How does an antibody grip a surface made largely of polar side chains and exposed backbone? That was the problem posed by this site on a KOW domain-containing protein from oysters (Ostreidae). Its loops and strands offered glutamines, charged groups, a histidine, a tyrosine and scattered valines, and burying polar groups means compensating for the water they lose.

Target sequence: RKMMSSPLSKELRQKYNVRSMPIRKDDEVQVVRGHYKGQQVGKIVQVYRKKFVVYIERIQREKANGASVHVGIHPSKVVIVKLKIDKDRKRILDRKARSRQITDKGKHTEESVAMES

Starting antibody Fv: VH: QVQLVQSGAEVKKPGASVKVSCKASGYTFTKFGMNWMRQAPGQGLEWMGWIYPAIILTKYADKFQGRVTFTLDTSISTAYMELSRLRSDDTAVYYCARQDIEQLGALVYWGQGTLVTVSS VL: DVVMTQSPLSLPVTLGQPASISCRSSQSLLLSDGNNFLHWYLQKPGQSPQLLIYKASKRFSGVPDRFSGSGSGTDFTLKISRVEAEDVGVYYCMQSLGGTRTFGQGTKLEIK

Backbone model:
């Protein structure tokens, strides 16, 4: 089972003590690799799991009939700069942050984990 | 309205450094990349690189790699370009310019330019 | 590195006559998605550059319709249907593919 995850910005990694998150609609991202590198921050409008790409607002192409369609961007080419936060996301953030704390602290500090749930 | 206002003209000696500022207003500073260009007297435009405020992502043109540094102060919506080990052929007008999403990296808004003169 | 080559570099034109400027890229600026990463600027005497055309053919807001861009891939053209005195200046093409930017050498348009 493949998770469509993207790295967090330095600011977000420091804020949440998490390095990456599963990407989702309404997250804001910066394209950091590929042909669209250096475009402005854009909001995720769709996660297309079958093609393993995301669509980012205003990164588009025009069809022969003149209609605009989105260009697919692989999650590895973007960095999340703003997370859409809800209850489920907070639980994931807390779990990932706790896992990193355990790795950093050693055995005796792992008992402090029971205090945080 | 979007406005980019640059610091004033500077005169420097060879070997020194210069730091040009570009203060942005009229938009959300962290949403857009800032590009730096220069233009020597009577010469064409030369791209120096860009910085993206949201993640402090930089790209320097190969010619300037190792001599140029881009920085930001987001609290005052200001970008900085510092060029070190100045030579007389660094005499130029330096520009900042903002790109826009729908224009595929086109430089839409330009600062007024900052003349840097390098002479003994 | 992408090399951008403009021709001519000097373009004297009679008022009211058409003008045409060519820009050639050392590699294609057209992605498979249909976007061309090519833009045109005008720098009037004593001024900062201003955007005229983006995506090879789209006029920027406020640009007169006598300016038009065409071309794709490696060959691009800027045309002015009737040159006016205010069109004097240096015209640059610029590529923006892959996070780099490269200007052409510039074309100086003058009224003869």
């Amino acid at each position: 089972r493949k998770m469509m995850s993207s790295p967090l910005s330095k600011e977000l990694r420091q804020k949440y003590n998490v390095r990456s998150m599963p990407i989702r609609k309404d997250d804001e991202v910066q394209v950091v690799r590929g042909h669209y590198k250096g475009q402005q921050v854009g909001k995720i409008v769709q996660v297309y799991r079958k093609k393993f790409v995301v669509y980012i607002e205003r990164i588009q192409r025009e069809k022969a009939n003149g209609a605009s369609v989105h260009v697919g961007i692989h999650p590895s080419k973007v960095v999340i700069v703003k997370l859409k936060i809800d209850k489920d996301r907070k639980r994931i953030l807390d779990r990932k942050a706790r896992s990193r704390q355990i790795t950093d602290k050693g055995k005796h500090t792992e008992e402090s984990v029971a205090m945080e749930s | 309205q979007v406005q980019l206002v640059q610091s004033g003209a500077e005169v420097k000696k060879p070997g020194a450094s210069v730091k040009v500022s570009c203060k942005a207003s009229g938009y959300t500073f962290t949403k857009f990349g800032m590009n730096w260009m220069r233009q020597a007297p009577g010469q064409g435009l030369e791209w120096m690189g860009w910085i993206y405020p949201a993640i402090i992502l930089t790209k320097y043109a190969d010619k300037f790699q190792g001599r140029v540094t881009f920085t930001l102060d987001t609290s005052i919506s200001t970008a900085y370009m510092e060029l070190s080990r100045l030579r007389s052929d660094d005499t130029a007008v330096y520009y900042c310019a903002r790109q826009d999403i729908e224009q595929l990296g086109a430089l839409v808004y330009w600062g007024q330019g900052t003349l840097v003169t390098v002479s003994s | 590195d992408v090399v951008m080559t403009q021709s001519p570099l000097s373009l004297p034109v009679t008022l009211g006559q058409p003008a045409s400027i060519s820009c050639r890229s050392s590699q294609s600026l057209l992605l498979s998605d249909g976007n061309n990463f090519l833009h045109w600027y005008l720098q009037k005497p004593g001024q900062s550059p201003q955007l005229l055309i983006y995506k090879a053919s789209k006029r920027f807001s406020g640009v007169p319709d006598r300016f038009s861009g065409s071309g794709s891939g490696t060959d691009f053209t800027l045309k002015i249907s009737r040159v006016e005195a205010e069109d004097v200046g240096v015209y640059y093409c610029m590529q923006s593919l892959g996070g780099t930017r490269t200007f052409g050498q510039g074309t100086k348009l003058e009224i003869k």

All structures and binding effects were predicted by computation, and none was measured in an experiment. Residues were numbered sequentially along each chain.

## Mutant 1

The first mutant combined two heavy-chain substitutions, Y to L at position 52 and Q to M at position 99. Y52 had rested against target Q30, G38 and Q39 and hydrogen-bonded to the Q39 backbone, while Q99 had bonded to the backbone of target G38.

The modelled interface improved greatly, making this the current lead. Both hydrogen bonds disappeared, but L52 still met target Q30 and G38, and M99 lay against G38. Heavy-chain A54 reached target V81, while light-chain D33 stopped packing against target Y36. Nonpolar packing may have suited this patch better than buried polar groups, though neither substitution was tested alone.

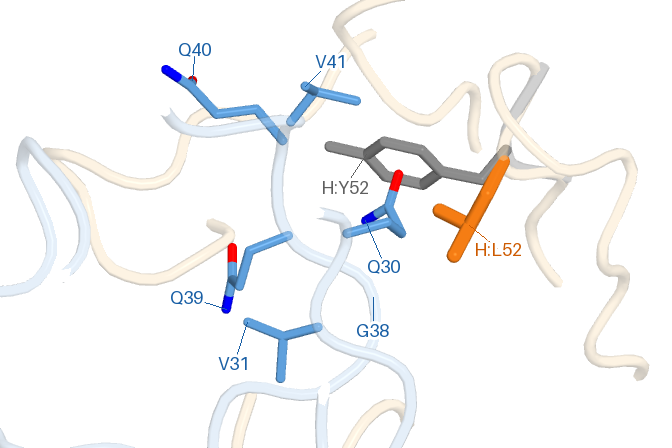
Heavy-chain Y to L at position 52 near target Q30, G38 and Q39, with the old side chain gray, the new one orange and target residues blue. Throughout, dashed lines are the polar contacts of just the one model drawn; the discussion ignores those that don't recur across predictions.

## Mutant 2

Next came heavy-chain G to A at position 33 and D to G at position 100. G33 had made no consistent contact, and D100 had only grazed target Q39 and Q40.

The modelled interface improved, and the current lead now carried all four substitutions. A33 just brushed target G38, as G100 did Q40. Heavy-chain M99 moved from target G38 to Q39, while heavy-chain W50 and I55 lost G38 and Q30, respectively. These contacts did not readily explain the gain; perhaps glycine let the loop settle differently.

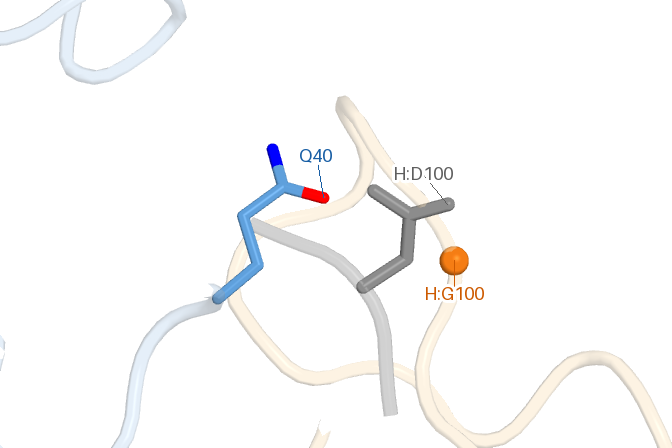
Heavy-chain D to G at position 100 beside target Q40.

## Mutant 3

Heavy-chain F to Q at position 32 accompanied L to S at position 52. F32 had leaned on target Q40, and L52 on Q30 and G38.

Against the current lead, the modelled interface deteriorated sharply. Yet Q32 hydrogen-bonded to target Q40, and S52 to Q30. The new bonds probably did not repay the loss of nonpolar surface.

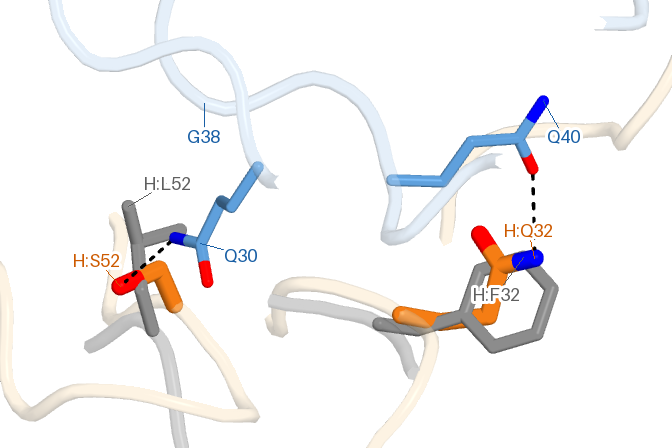
Heavy-chain L to S at position 52 and F to Q at position 32, with target Q30, G38 and Q40.

## Mutant 4

This mutant paired heavy-chain I to V at position 101 with light-chain F to Y at position 37. I101 had contacted target Q40 and R58, its backbone bonding to Q40, and F37 had pressed against target Y36.

A large deterioration of the modelled interface followed. V101 kept the bond but lost the Q40 packing, and Y37 only skimmed target Y36. Heavy-chain L104 and light-chain L31 also lost Y36, and heavy-chain E102 lost its salt bridge to target R58. Small changes apparently unsettled their neighbours.

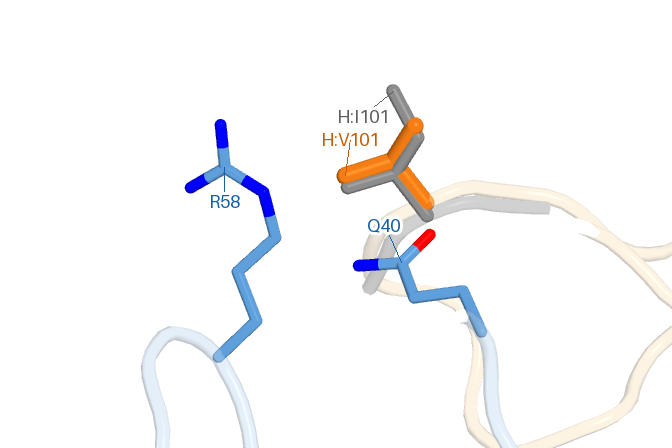
Heavy-chain I to V at position 101 near target Q40 and R58.

## Mutant 5

The light chain received L to F at position 31 and D to N at position 33. L31 had touched target H35 and Y36, while D33 had hydrogen-bonded to Y36 and contacted R61 and V71.

The modelled interface deteriorated severely. No reliable arrangement of the complex emerged, so contacts could not explain why.

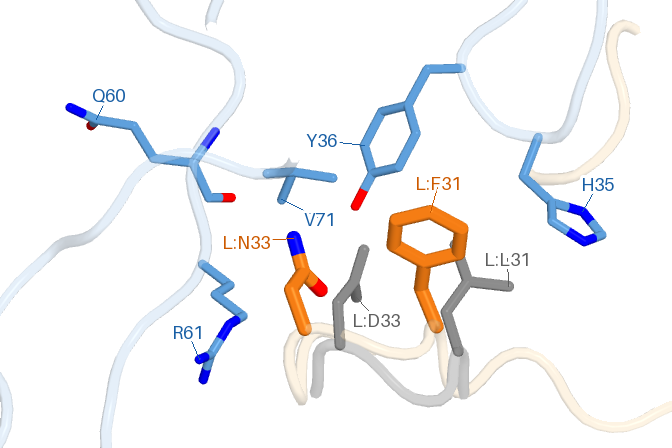
Light-chain D to N at position 33 and L to F at position 31, overlaid on the earlier pose near target H35, Y36 and R61.

## Mutant 6

Heavy-chain G to T at position 100 came with light-chain L to T at position 97. G100 had grazed target Q40, and L97 had rested on target H35.

Here the modelled interface deteriorated markedly, and the antibody could not be placed with confidence. Threonine might have constrained the heavy-chain loop or covered H35 less well.

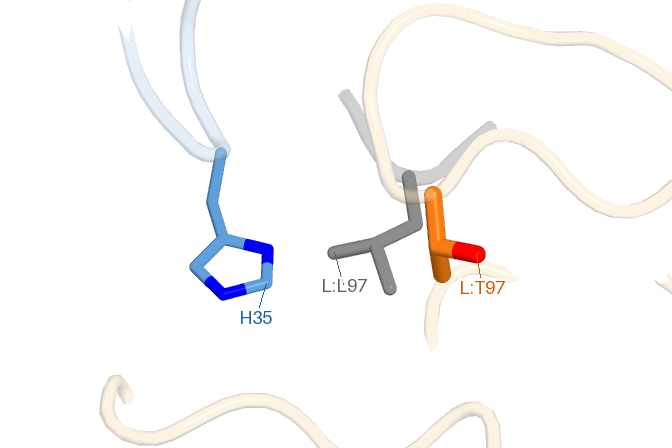
Light-chain L to T at position 97 beside target H35.

## Mutant 7

Light-chain D to N at position 33 returned, now with F to M at position 37. D33 had bonded to target Y36 and touched R61 and V71; F37 had packed against Y36.

The modelled interface deteriorated substantially. N33 preserved the aspartate's contacts, but M37 found no lasting partner, and light-chain G98 lost its backbone bond to target H35. That suggested, without proving, a cost to removing the aromatic ring.

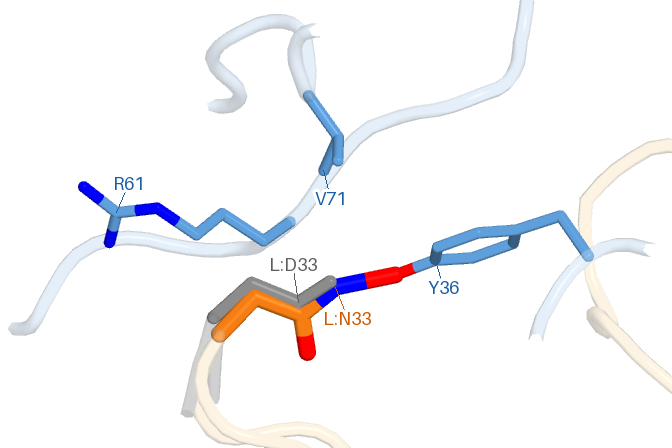
Light-chain D to N at position 33 among target Y36, R61 and V71.

## Mutant 8

The next light-chain substitutions were L to R at position 31 and G to N at position 98. L31 had covered target H35 and Y36, and G98 had bonded to H35, backbone to backbone.

This pair made the modelled interface deteriorate greatly. The antibody shifted, neither new residue held a steady contact, and heavy-chain L52 lost target G38. Added charge at one position or bulk at the other could have displaced it.

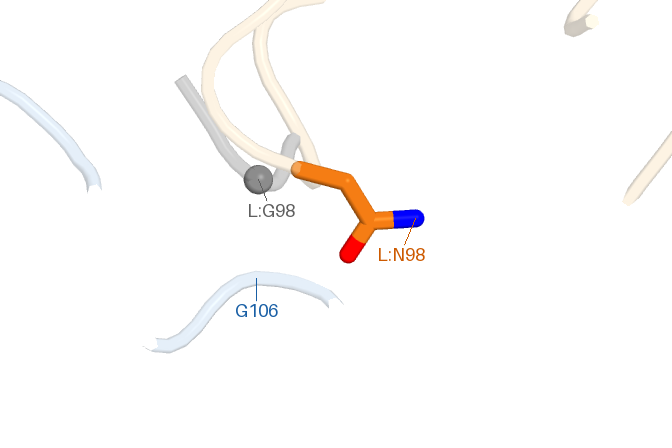
Light-chain G to N at position 98 with target G106, the old antibody overlaid on the new pose.

## Mutant 9

Heavy-chain K to I at position 31 joined light-chain D to H at position 33. K31 had formed a salt bridge with target E28 and met V41 through packing and a backbone bond. D33 had bonded to target Y36 and touched R61 and V71.

The modelled interface deteriorated, though less steeply. I31 kept the V41 contacts and added target Q40, and H33 retained R61 and V71. The salt bridge and the Y36 bond vanished, and either loss might have outweighed the added packing.

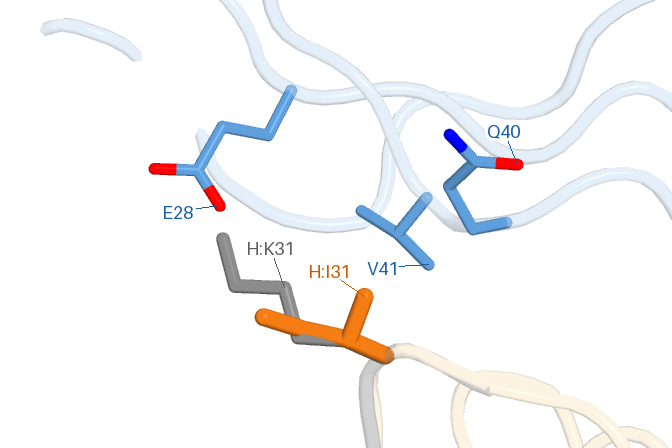
Heavy-chain K to I at position 31 near target E28, Q40 and V41.

## Mutant 10

This mutant carried heavy-chain A to V at position 54 and light-chain N to D at position 35. A54 had touched target V81. N35 had hydrogen-bonded to target Y36 and the Q60 backbone, and lain against R61.

The modelled interface deteriorated badly, leaving no trustworthy pose. One possible cause was that aspartate lacks asparagine's side-chain hydrogen-bond donor.

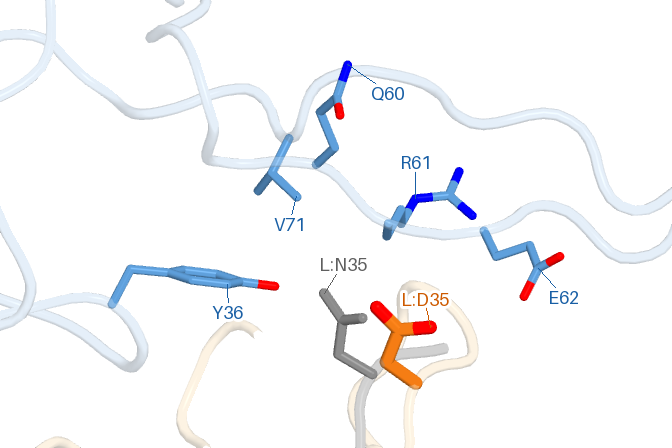
Light-chain N to D at position 35 near target Y36, Q60, R61 and E62.

## Mutant 11

Heavy-chain A to L at position 54 was combined with light-chain K to V at position 58. A54 had contacted target V81, and K58 had formed a salt bridge with target E62.

The deterioration in the modelled interface was large. L54 still reached V81, but V58 made no stable contact, and heavy-chain L52 lost target G38. The missing charge pair was a plausible cause, though the leucine could have contributed.

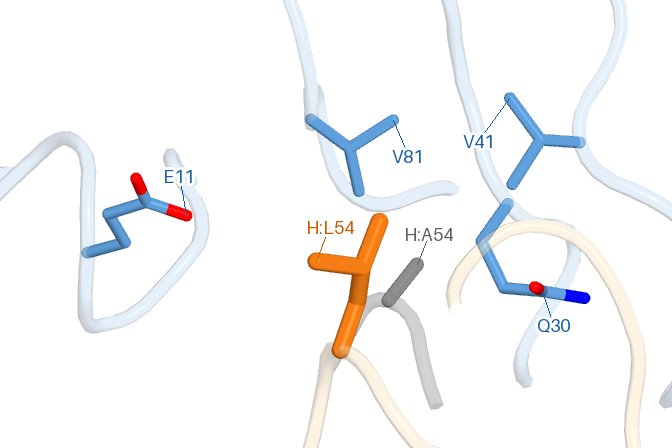
Heavy-chain A to L at position 54 near target Q30, V41 and V81.

## Mutant 12

The heavy chain took M to N at position 99 and I to R at position 101. M99 had rested on target Q39, while I101 had packed against Q40 and R58 and bonded to Q40.

The modelled interface deteriorated steeply, and the binding geometry was uncertain. Lost nonpolar packing, or repulsion between the new arginine and target R58, may have been responsible.

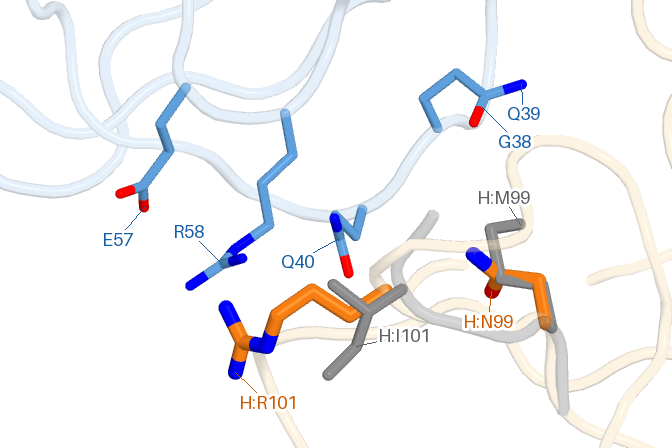
Heavy-chain M to N at position 99 and I to R at position 101, overlaid on the earlier pose near target Q39, Q40 and R58.

## Mutant 13

Heavy-chain L to Q at position 52 accompanied light-chain G to T at position 98. L52 had covered target Q30 and G38, and G98 had bonded to the target H35 backbone.

Again the modelled interface deteriorated greatly. Q52 touched and hydrogen-bonded to Q30 but lost G38. T98 lost the backbone bond and merely brushed target G34, H35 and K37. Packing gained elsewhere, including light-chain F37 on target H35, apparently could not compensate.

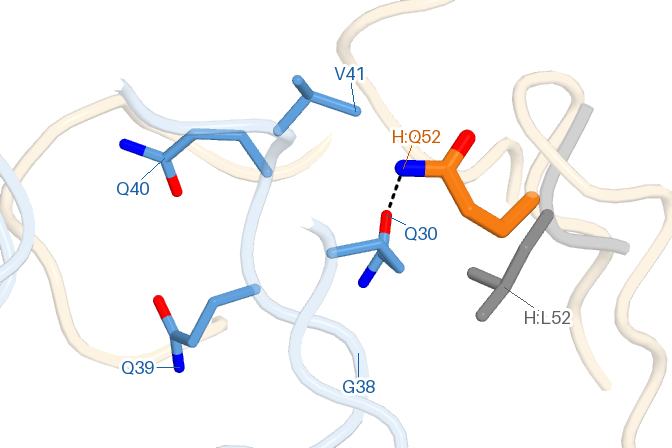
Heavy-chain L to Q at position 52 near target Q30, G38 and Q39.

## Mutant 14

Light-chain F to W at position 37 came with G to A at position 98. F37 had contacted target Y36, and G98 had bonded to the H35 backbone.

The modelled interface deteriorated sharply. W37 still met Y36, but heavy-chain L104 and light-chain L31 no longer did, and heavy-chain I101 lost its bond to target Q40. The larger ring may have crowded its neighbours. Like asparagine and threonine, alanine at 98 lost the H35 bond, suggesting that this geometry needed glycine.

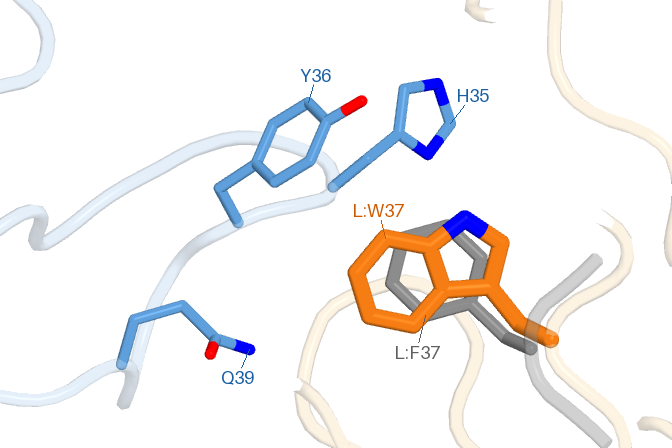
Light-chain F to W at position 37 near target H35, Y36 and Q39.

## What the predictions favored

Mutant 2 was the best design overall, with a confidently modelled interface much improved over the start. Its substitutions were all in the heavy chain: G to A at position 33, Y to L at position 52, Q to M at position 99 and D to G at position 100.

Final antibody Fv: VH: QVQLVQSGAEVKKPGASVKVSCKASGYTFTKFAMNWMRQAPGQGLEWMGWILPAIILTKYADKFQGRVTFTLDTSISTAYMELSRLRSDDTAVYYCARMGIEQLGALVYWGQGTLVTVSS VL: DVVMTQSPLSLPVTLGQPASISCRSSQSLLLSDGNNFLHWYLQKPGQSPQLLIYKASKRFSGVPDRFSGSGSGTDFTLKISRVEAEDVGVYYCMQSLGGTRTFGQGTKLEIK

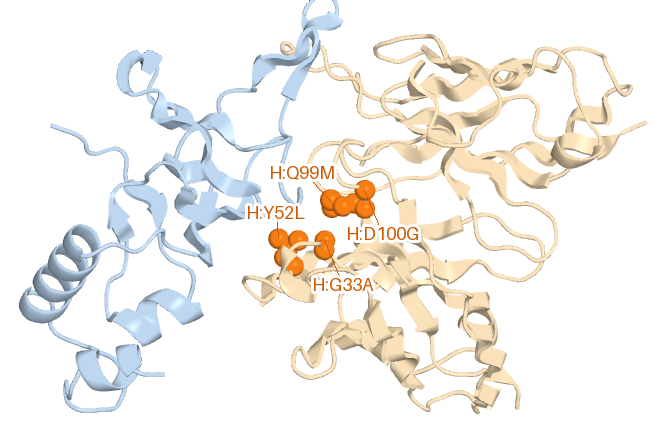
The final complex, with the target pale blue, the antibody pale orange and side chains differing from the start as orange spheres.

Because substitutions came in pairs, preferences at single positions remained inferences. Against target Q30 and G38 through Q40, the predictions favored nonpolar heavy-chain F32, L52, M99 and I101, with small residues at 33, 54 and 100. Around target H35 and Y36, they favored packing from light-chain L31, F37 and L97 and heavy-chain L104, plus hydrogen bonds from light-chain D33, N35 and the G98 backbone. Heavy-chain K31 and E102 and light-chain K58 supplied opposite charges for target E28, R58 and E62, respectively.

The predictions argued against removing those charge pairs, altering the ring at light-chain 37, adding a side chain at light-chain 98, or trading nonpolar packing for new hydrogen bonds, even on so polar a surface.